# Tuning a nanobody against a Burkholderiales ATPase

The target surface covered by this nanobody consisted of helices and an adjoining loop, with hydrophobic side chains lying among charged and polar ones. It belonged to an ATPase with chaperone activity from Burkholderiales, and the sequence used may be a single domain of that protein.

Target sequence: MTSEFQIDIPASFMALYVPPGKIKPTLGQRELAARYELCEDLANLLTEKAANMQFTLGITEELVLAQCEAGLLAEPAVVTPDEARWVVCRLAELLQWPMYQLLQSPAAHTAR

Starting nanobody: QVQLQESGGGLVQAGGSLRLSCTTSGFISGIFLMSWFRQAPGEEREFVGAILWLGGRTYYADSVKGRFTISRDNAKNTFYLQMNSLKTEDTAVYYCAAKAFSTESDLLVSYWGQGTQVTVSS

In silico complex, binder last:
Amino acid sequence: MTSEFQIDIPASFMALYVPPGKIKPTLGQRELAARYELCEDLANLLTEKAANMQFTLGITEELVLAQCEAGLLAEPAVVTPDEARWVVCRLAELLQWPMYQLLQSPAAHTAR
Amino acid sequence: QVQLQESGGGLVQAGGSLRLSCTTSGFISGIFLMSWFRQAPGEEREFVGAILWLGGRTYYADSVKGRFTISRDNAKNTFYLQMNSLKTEDTAVYYCAAKAFSTESDLLVSYWGQGTQVTVSS
């Protein structure tokens, strides 16, 4: 098979799977890429909805990001908590929003 | 009132195949992710796989990769889990689930099916 598979996985995503003091991820390249693709797809999917919520409802970017994180973690959760945080940080990057306060928000909406 | 309904479960010999279906009983606006989970007696619920509504990209747990395939038929509003090369370890109740964008200002909402039993005998 001669197909070329090129996925440039961000260091921030790889870090989710690299234990402290290690260099290599705990997942193989194919598995790591699959997790990254899911998380990147989720971030992109949420972009339009998050922007519309902020614009339409007049709520802060921080609150929109927190609601996205809670929704990702609500059952059924297809991402880990670390991945959910990564997704909303990536979402904030795509929207050019500040993101530090989101990392301190509790996952308050697990039953919604 | 919206519900997800699984069907296609049953008894099958190891090495055999089954196809599960998941349909909605009403309209769910804004679905973006459909997923399958399973739970064996006395165990925690386990992720099996998911399909992204737009684009159709699929994702699988390592334990089923290469044996299970998720697909959808938009004309029938149905999602499928094709299970091949079944093992006794695949015995569980299988659930479909969905995540959707809310139309009422909540960002995300979740729906669950009632489950269908799959039993794989040796």

Every structure and binding effect described here was computed, not measured. Residues are numbered sequentially along each chain, without an antibody numbering scheme. Each candidate was made from, and compared with, the parent sequence, meaning the best design up to that point. The starting nanobody had no reliable placement on the target, so its contacts were unknown.

1. Ser110→Trp put a large aromatic side chain into the binder's CDR3, the third of its recognition loops. Put simply, it made the nanobody stick less tightly in the prediction. The candidate could not be placed reliably either, so contacts offered no explanation.

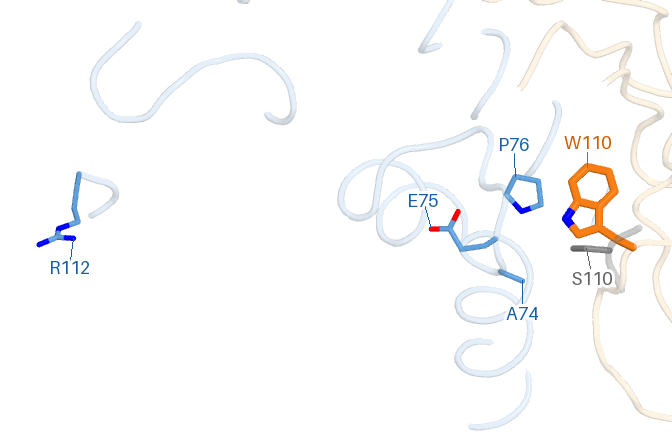
Ser110→Trp, with the old side chain in gray, the new one in orange, and target residues Ala74, Glu75, Pro76 and Arg112 in blue. These views use one predicted model apiece and draw its polar contacts as dashes; a bond that most other predictions lack is treated as absent in the text.

2. Ser35→Val in CDR1 and Ser110→Tyr in CDR3 enlarged two small polar residues. When they were introduced into the parent sequence, predicted binding declined. The binding geometry stayed uncertain, and the two effects could not be separated.

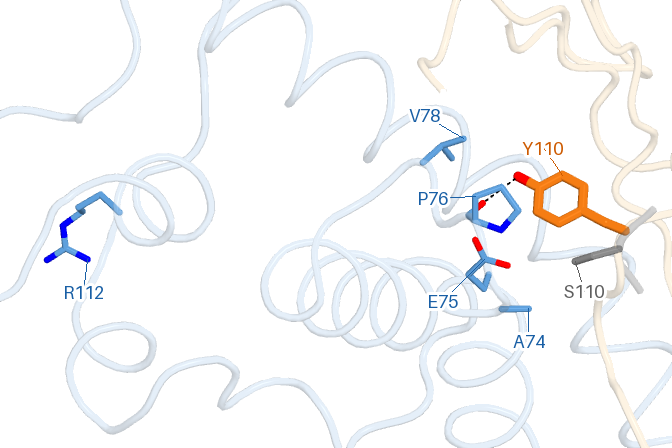
Ser110→Tyr, with target residues Ala74, Glu75, Pro76 and Val78.

3. Ala97→Val added a branched side chain at the base of CDR3. My read of the prediction was a probable loss in affinity. No dependable model of the complex emerged to show why.

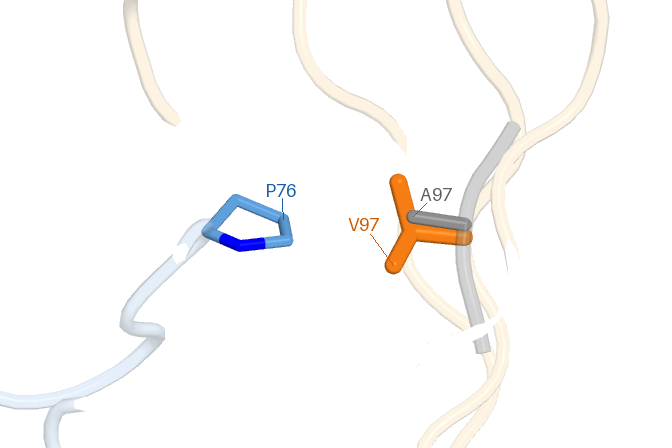
Ala97→Val, with target Pro76.

4. Phe101→Ile and Ser110→Trp removed an aromatic residue from one CDR3 position and added one at another. In short, the pair loosened the computed hold on the target. Contacts remained unknown. Trp110 had already been unfavorable alone, so Ile101 could not be singled out for blame.

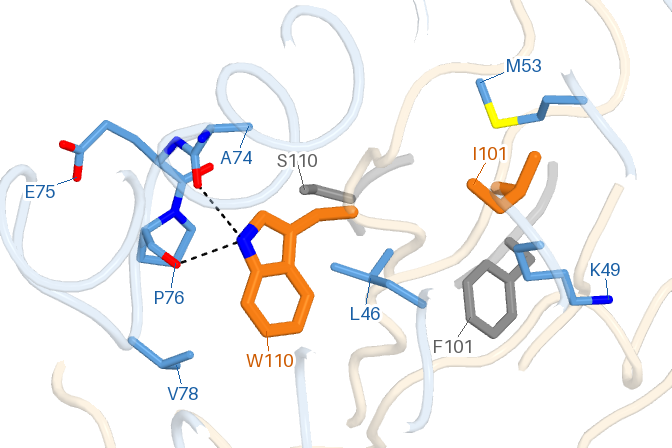
Phe101→Ile and Ser110→Trp, with target residues including Leu46, Lys49, Glu75 and Pro76.

5. Phe101→Arg and Leu107→Phe gave CDR3 a positive charge and a bulkier hydrophobic residue. With both in the parent sequence, modelled binding declined. The placement was too uncertain to suggest a cause.

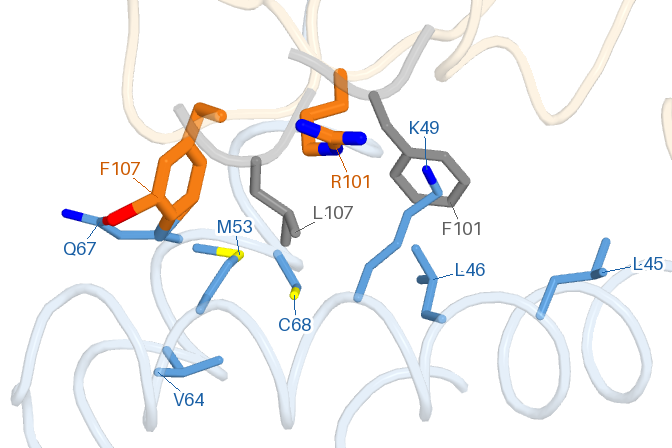
Phe101→Arg and Leu107→Phe, with target residues including Leu46, Lys49, Met53 and Gln67.

6. Tyr59→Trp enlarged a CDR2 aromatic residue whose partners were unknown. I read the prediction as probably no real difference in affinity. Trp59 did rest against target Leu38 and Val78, plausible partners for a broad ring, but the substitution was not kept.

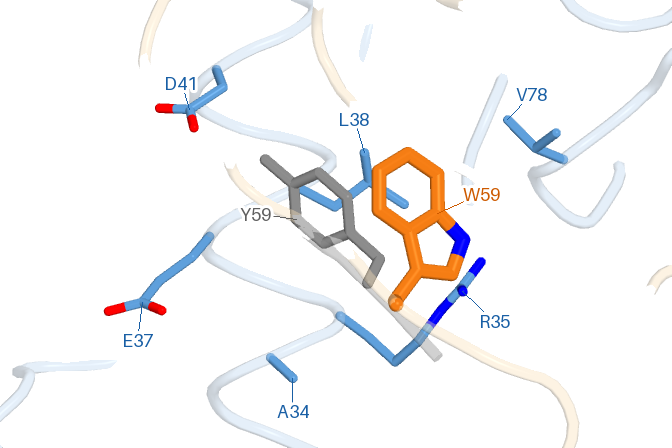
Tyr59→Trp, with target residues including Glu37, Leu38, Asp41 and Val78.

7. Tyr59→Val replaced the same ring with a small branched side chain. Put simply, the binder was expected to stick about as before. It had no clear placement, and Tyr59 stayed. Side-chain size here seemed to matter little in this parent.

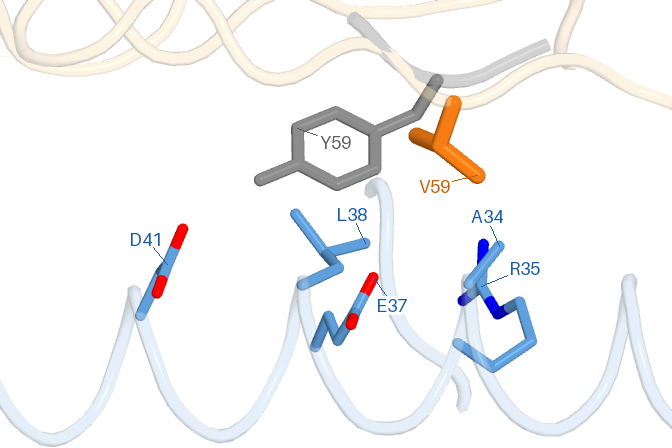
Tyr59→Val, with target residues including Glu37, Leu38 and Asp41.

8. Phe101→Pro exchanged a CDR3 aromatic residue for one that restricts the backbone. When it entered the parent sequence, predicted binding fell. The missing aromatic surface or an altered loop shape may have mattered, but there were no trustworthy contacts to check.

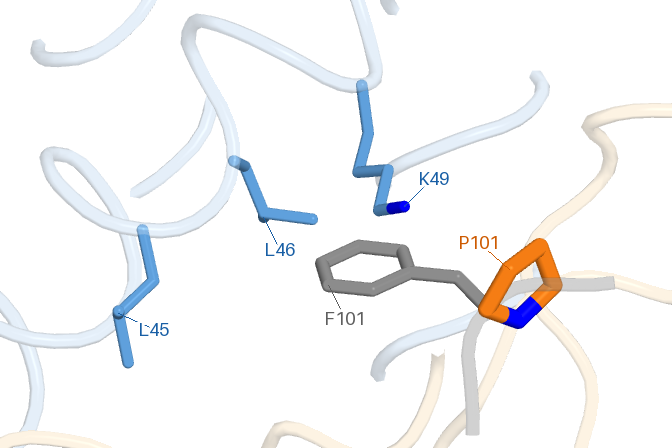
Phe101→Pro, with target Leu45, Leu46 and Lys49.

9. Phe32→Leu made a CDR1 residue with unknown contacts smaller while keeping it hydrophobic. My read of the prediction was a probable gain in affinity. The nanobody now had a well-defined position, with Leu32 nestled against target Leu42, Leu45 and Leu46. Leucine may have fitted this hydrophobic helix face better than a rigid ring. This candidate became the parent sequence.

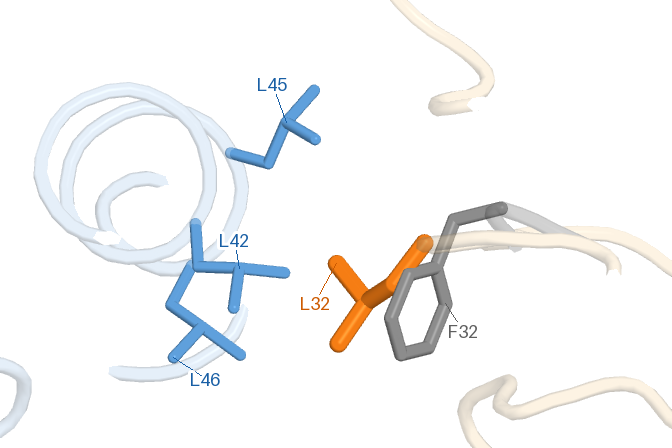
Phe32→Leu, with target Leu42, Leu45 and Leu46.

10. Gly55→Asn added a polar side chain at a CDR2 position with no consistent target contact. In plain terms, it made the modelled binder stick more tightly. Asn55 formed a hydrogen bond to target Asp41, while binder Lys99 lost its packing against target Leu72. An amide donating to a carboxylate was a plausible source of the gain, and the substitution was kept.

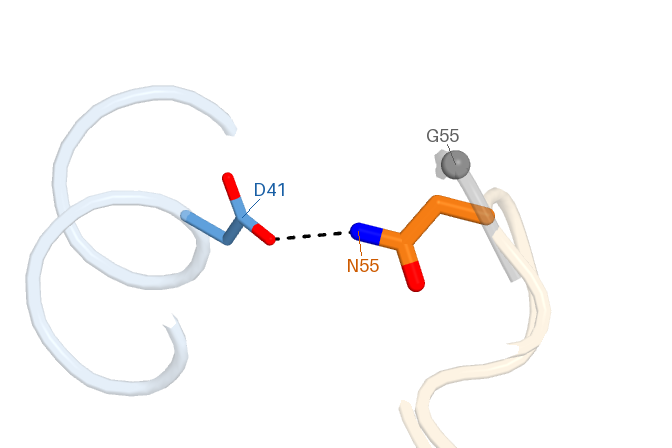
Gly55→Asn, with target Asp41.

11. Glu104→Thr removed a negative charge from a CDR3 position that had no lasting contact with the target. When it was introduced, predicted binding improved. Thr104 only grazed target Thr56, too little to explain the result. Less repulsion from the acidic target or a change in loop shape might have contributed. The substitution was carried forward.

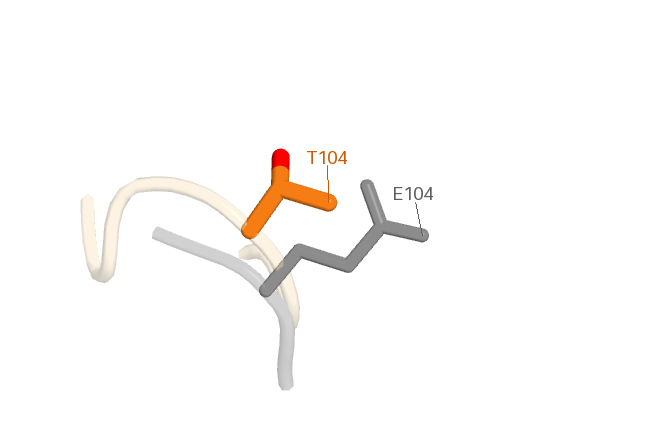
Glu104→Thr, with no target residue close enough to be drawn.

12. Leu32→Asp in CDR1 came with Asp106→Thr in CDR3. Leu32 had lain against target Leu42 and Leu45, while Asp106 had touched target Lys49 and Met53 and formed a salt bridge with the lysine. I read the prediction as a probable large loss in affinity.

Asp32 touched Leu45 and took over the salt bridge to Lys49, but lost Leu42, and Thr106 met target Gln67 instead of its former partners. Elsewhere, binder Phe37 and Leu52 lost hydrophobic contacts, while binder Arg57 and Phe101 gained packing, suggesting a shifted interface. Putting a charge on the leucine patch was probably costly, although neither substitution was tested alone. Both were discarded.

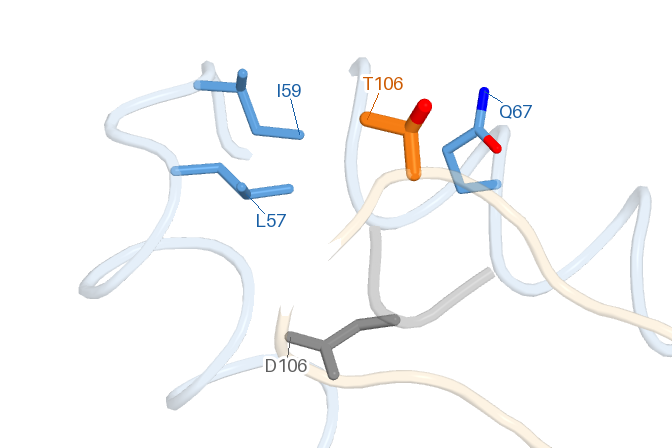
Asp106→Thr, with the old binder laid onto the new pose and target Leu57, Ile59 and Gln67 drawn.

13. Phe101→Tyr added a hydroxyl to the CDR3 ring that leaned on target Leu46 and Lys49. Put simply, the binder was predicted to stick much as before. Tyr101 kept those partners, although binder Asp106 lost touch with target Met53. The ring common to both residues probably did the work. The parent sequence retained Phe101.

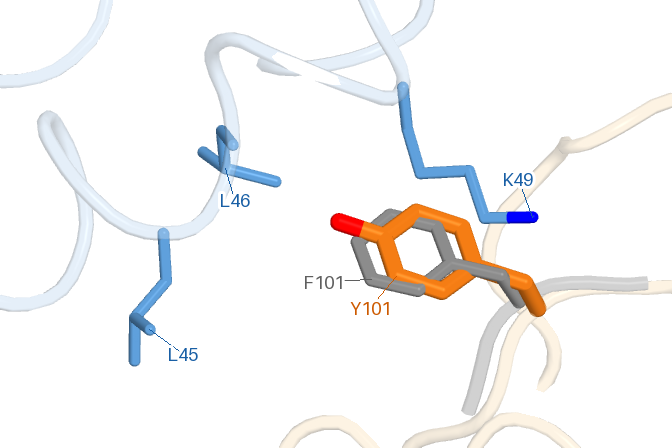
Phe101→Tyr, with target Leu45, Leu46 and Lys49.

14. Leu54→Glu and Arg57→Asn changed CDR2, where Leu54 had touched target Leu45 and Arg57 had formed a salt bridge with target Asp41. When the pair entered the parent sequence, computed binding improved. Glu54 still touched Leu45, Asn57 made a hydrogen bond to Asp41, and binder Leu52 lost contact with target Leu38.

Glutamate's carbon stem may have preserved the packing, and a short amide may have been easier to hold in place than a long arginine. Neither substitution could be credited alone, and both were kept.

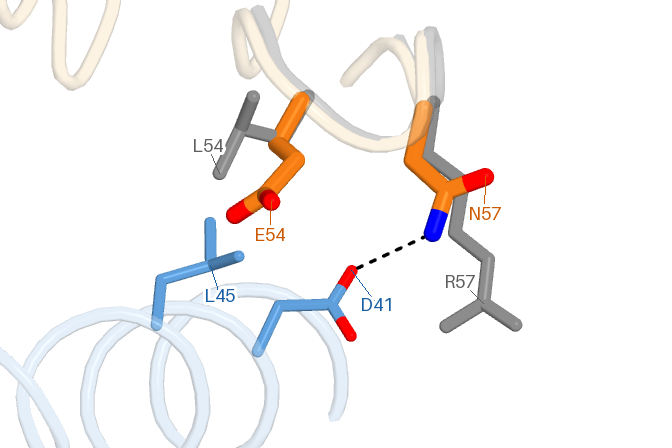
Leu54→Glu and Arg57→Asn, with target Asp41 and Leu45.

15. Leu107→Ser and Ser110→Tyr changed CDR3, where Leu107 had rested on target Gln67 and Ser110 had just brushed target Ala74, Glu75 and Pro76. My read of the prediction was that affinity probably dropped sharply. Ser107 held no consistent contact. Tyr110 lay against target Gly71, Ala74 and Pro76 and made a hydrogen bond to the Gly71 backbone.

Binder Leu32 and Lys99 also gained contacts, but binder Asp106 lost its salt bridge to target Lys49. That loss and the missing Leu107 packing may have outweighed the additions, a reminder that new contacts need not make a better interface. Neither substitution was kept.

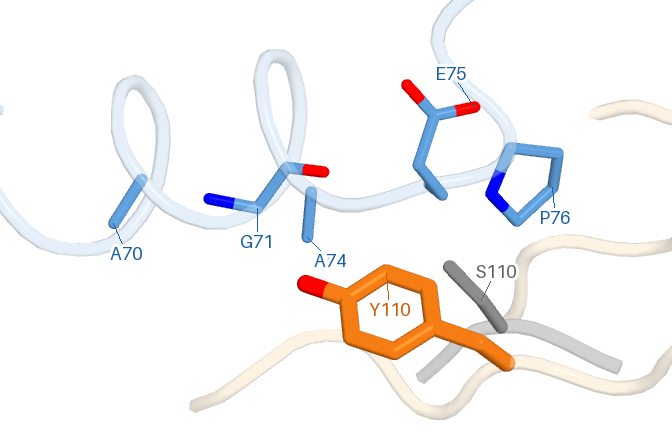
Ser110→Tyr, with target residues including Gly71, Ala74, Glu75 and Pro76.

16. Tyr111→Ala removed a ring at the end of CDR3 that had no persistent target contact. In short, it made the nanobody stick less tightly in the model. Ala111 had no such contact either, so the interface did not explain the loss. The tyrosine may have supported the loop from within the binder, and it was retained.

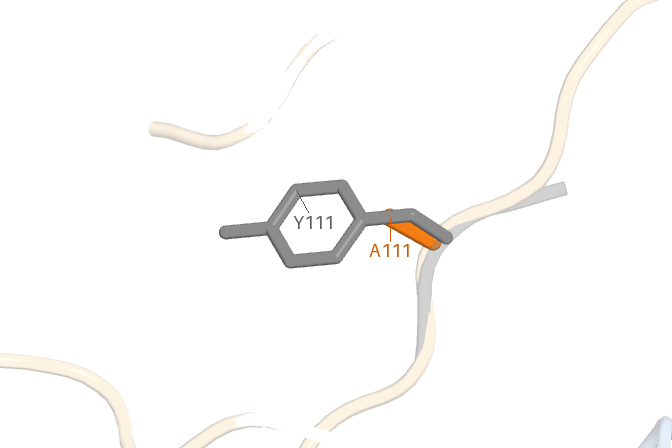
Tyr111→Ala, with no target residue near enough to be shown.

The best design overall was candidate 14, which carried Phe32→Leu, Leu54→Glu, Gly55→Asn, Arg57→Asn and Glu104→Thr. It was predicted to bind far better than the starting nanobody, and its interface was modelled with confidence.

Final nanobody: QVQLQESGGGLVQAGGSLRLSCTTSGFISGILLMSWFRQAPGEEREFVGAILWENGNTYYADSVKGRFTISRDNAKNTFYLQMNSLKTEDTAVYYCAAKAFSTTSDLLVSYWGQGTQVTVSS

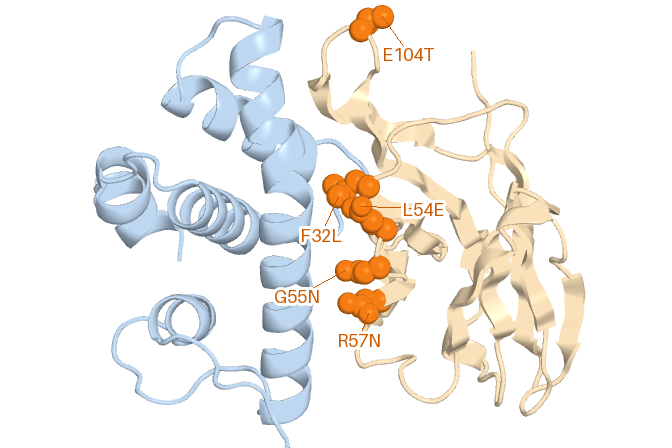
The whole final complex, with the target in pale blue, the binder in pale orange, and side chains that differ from the start as orange spheres.

The predictions favored a binder that covered the target's hydrophobic patches with nonpolar side chains. Binder Leu32, Leu52 and Phe101 shared the helix face formed by target Leu42, Leu45 and Leu46. Position 32 did better with leucine than phenylalanine, and position 101 accepted phenylalanine or tyrosine. The target loop from Pro76 to Val78 was covered by binder Leu33 and Ala97, together with framework Phe37, Phe47 and Trp112. Binder Leu107 rested on target Gln67, and binder Leu108 on target Gly71 and Leu72.

Around these patches, the favored design supplied matching polar groups. Binder Asn57 and Tyr59 made hydrogen bonds to target Asp41, whereas the earlier bond from binder Asn55 was not among the final contacts. Binder Lys99 bonded to the target backbone at Gly71, Ala74 and Pro76. Salt bridges joined binder Asp106, Arg45 and Asp62 to target Lys49, Glu75 and Arg30, respectively. Many of these positions were never varied, so their roles rested on the model alone.

The predictions argued against giving the binder Val97, Pro101, Trp110 or Ala111, and preferred threonine to glutamate at 104. Every candidate with an aromatic residue at 110 fared worse. The largest predicted losses came from Asp32 paired with Thr106, and Ser107 paired with Tyr110. Both pairs gave up an interface leucine and the Asp106 salt bridge, so the predictions favored preserving those features together.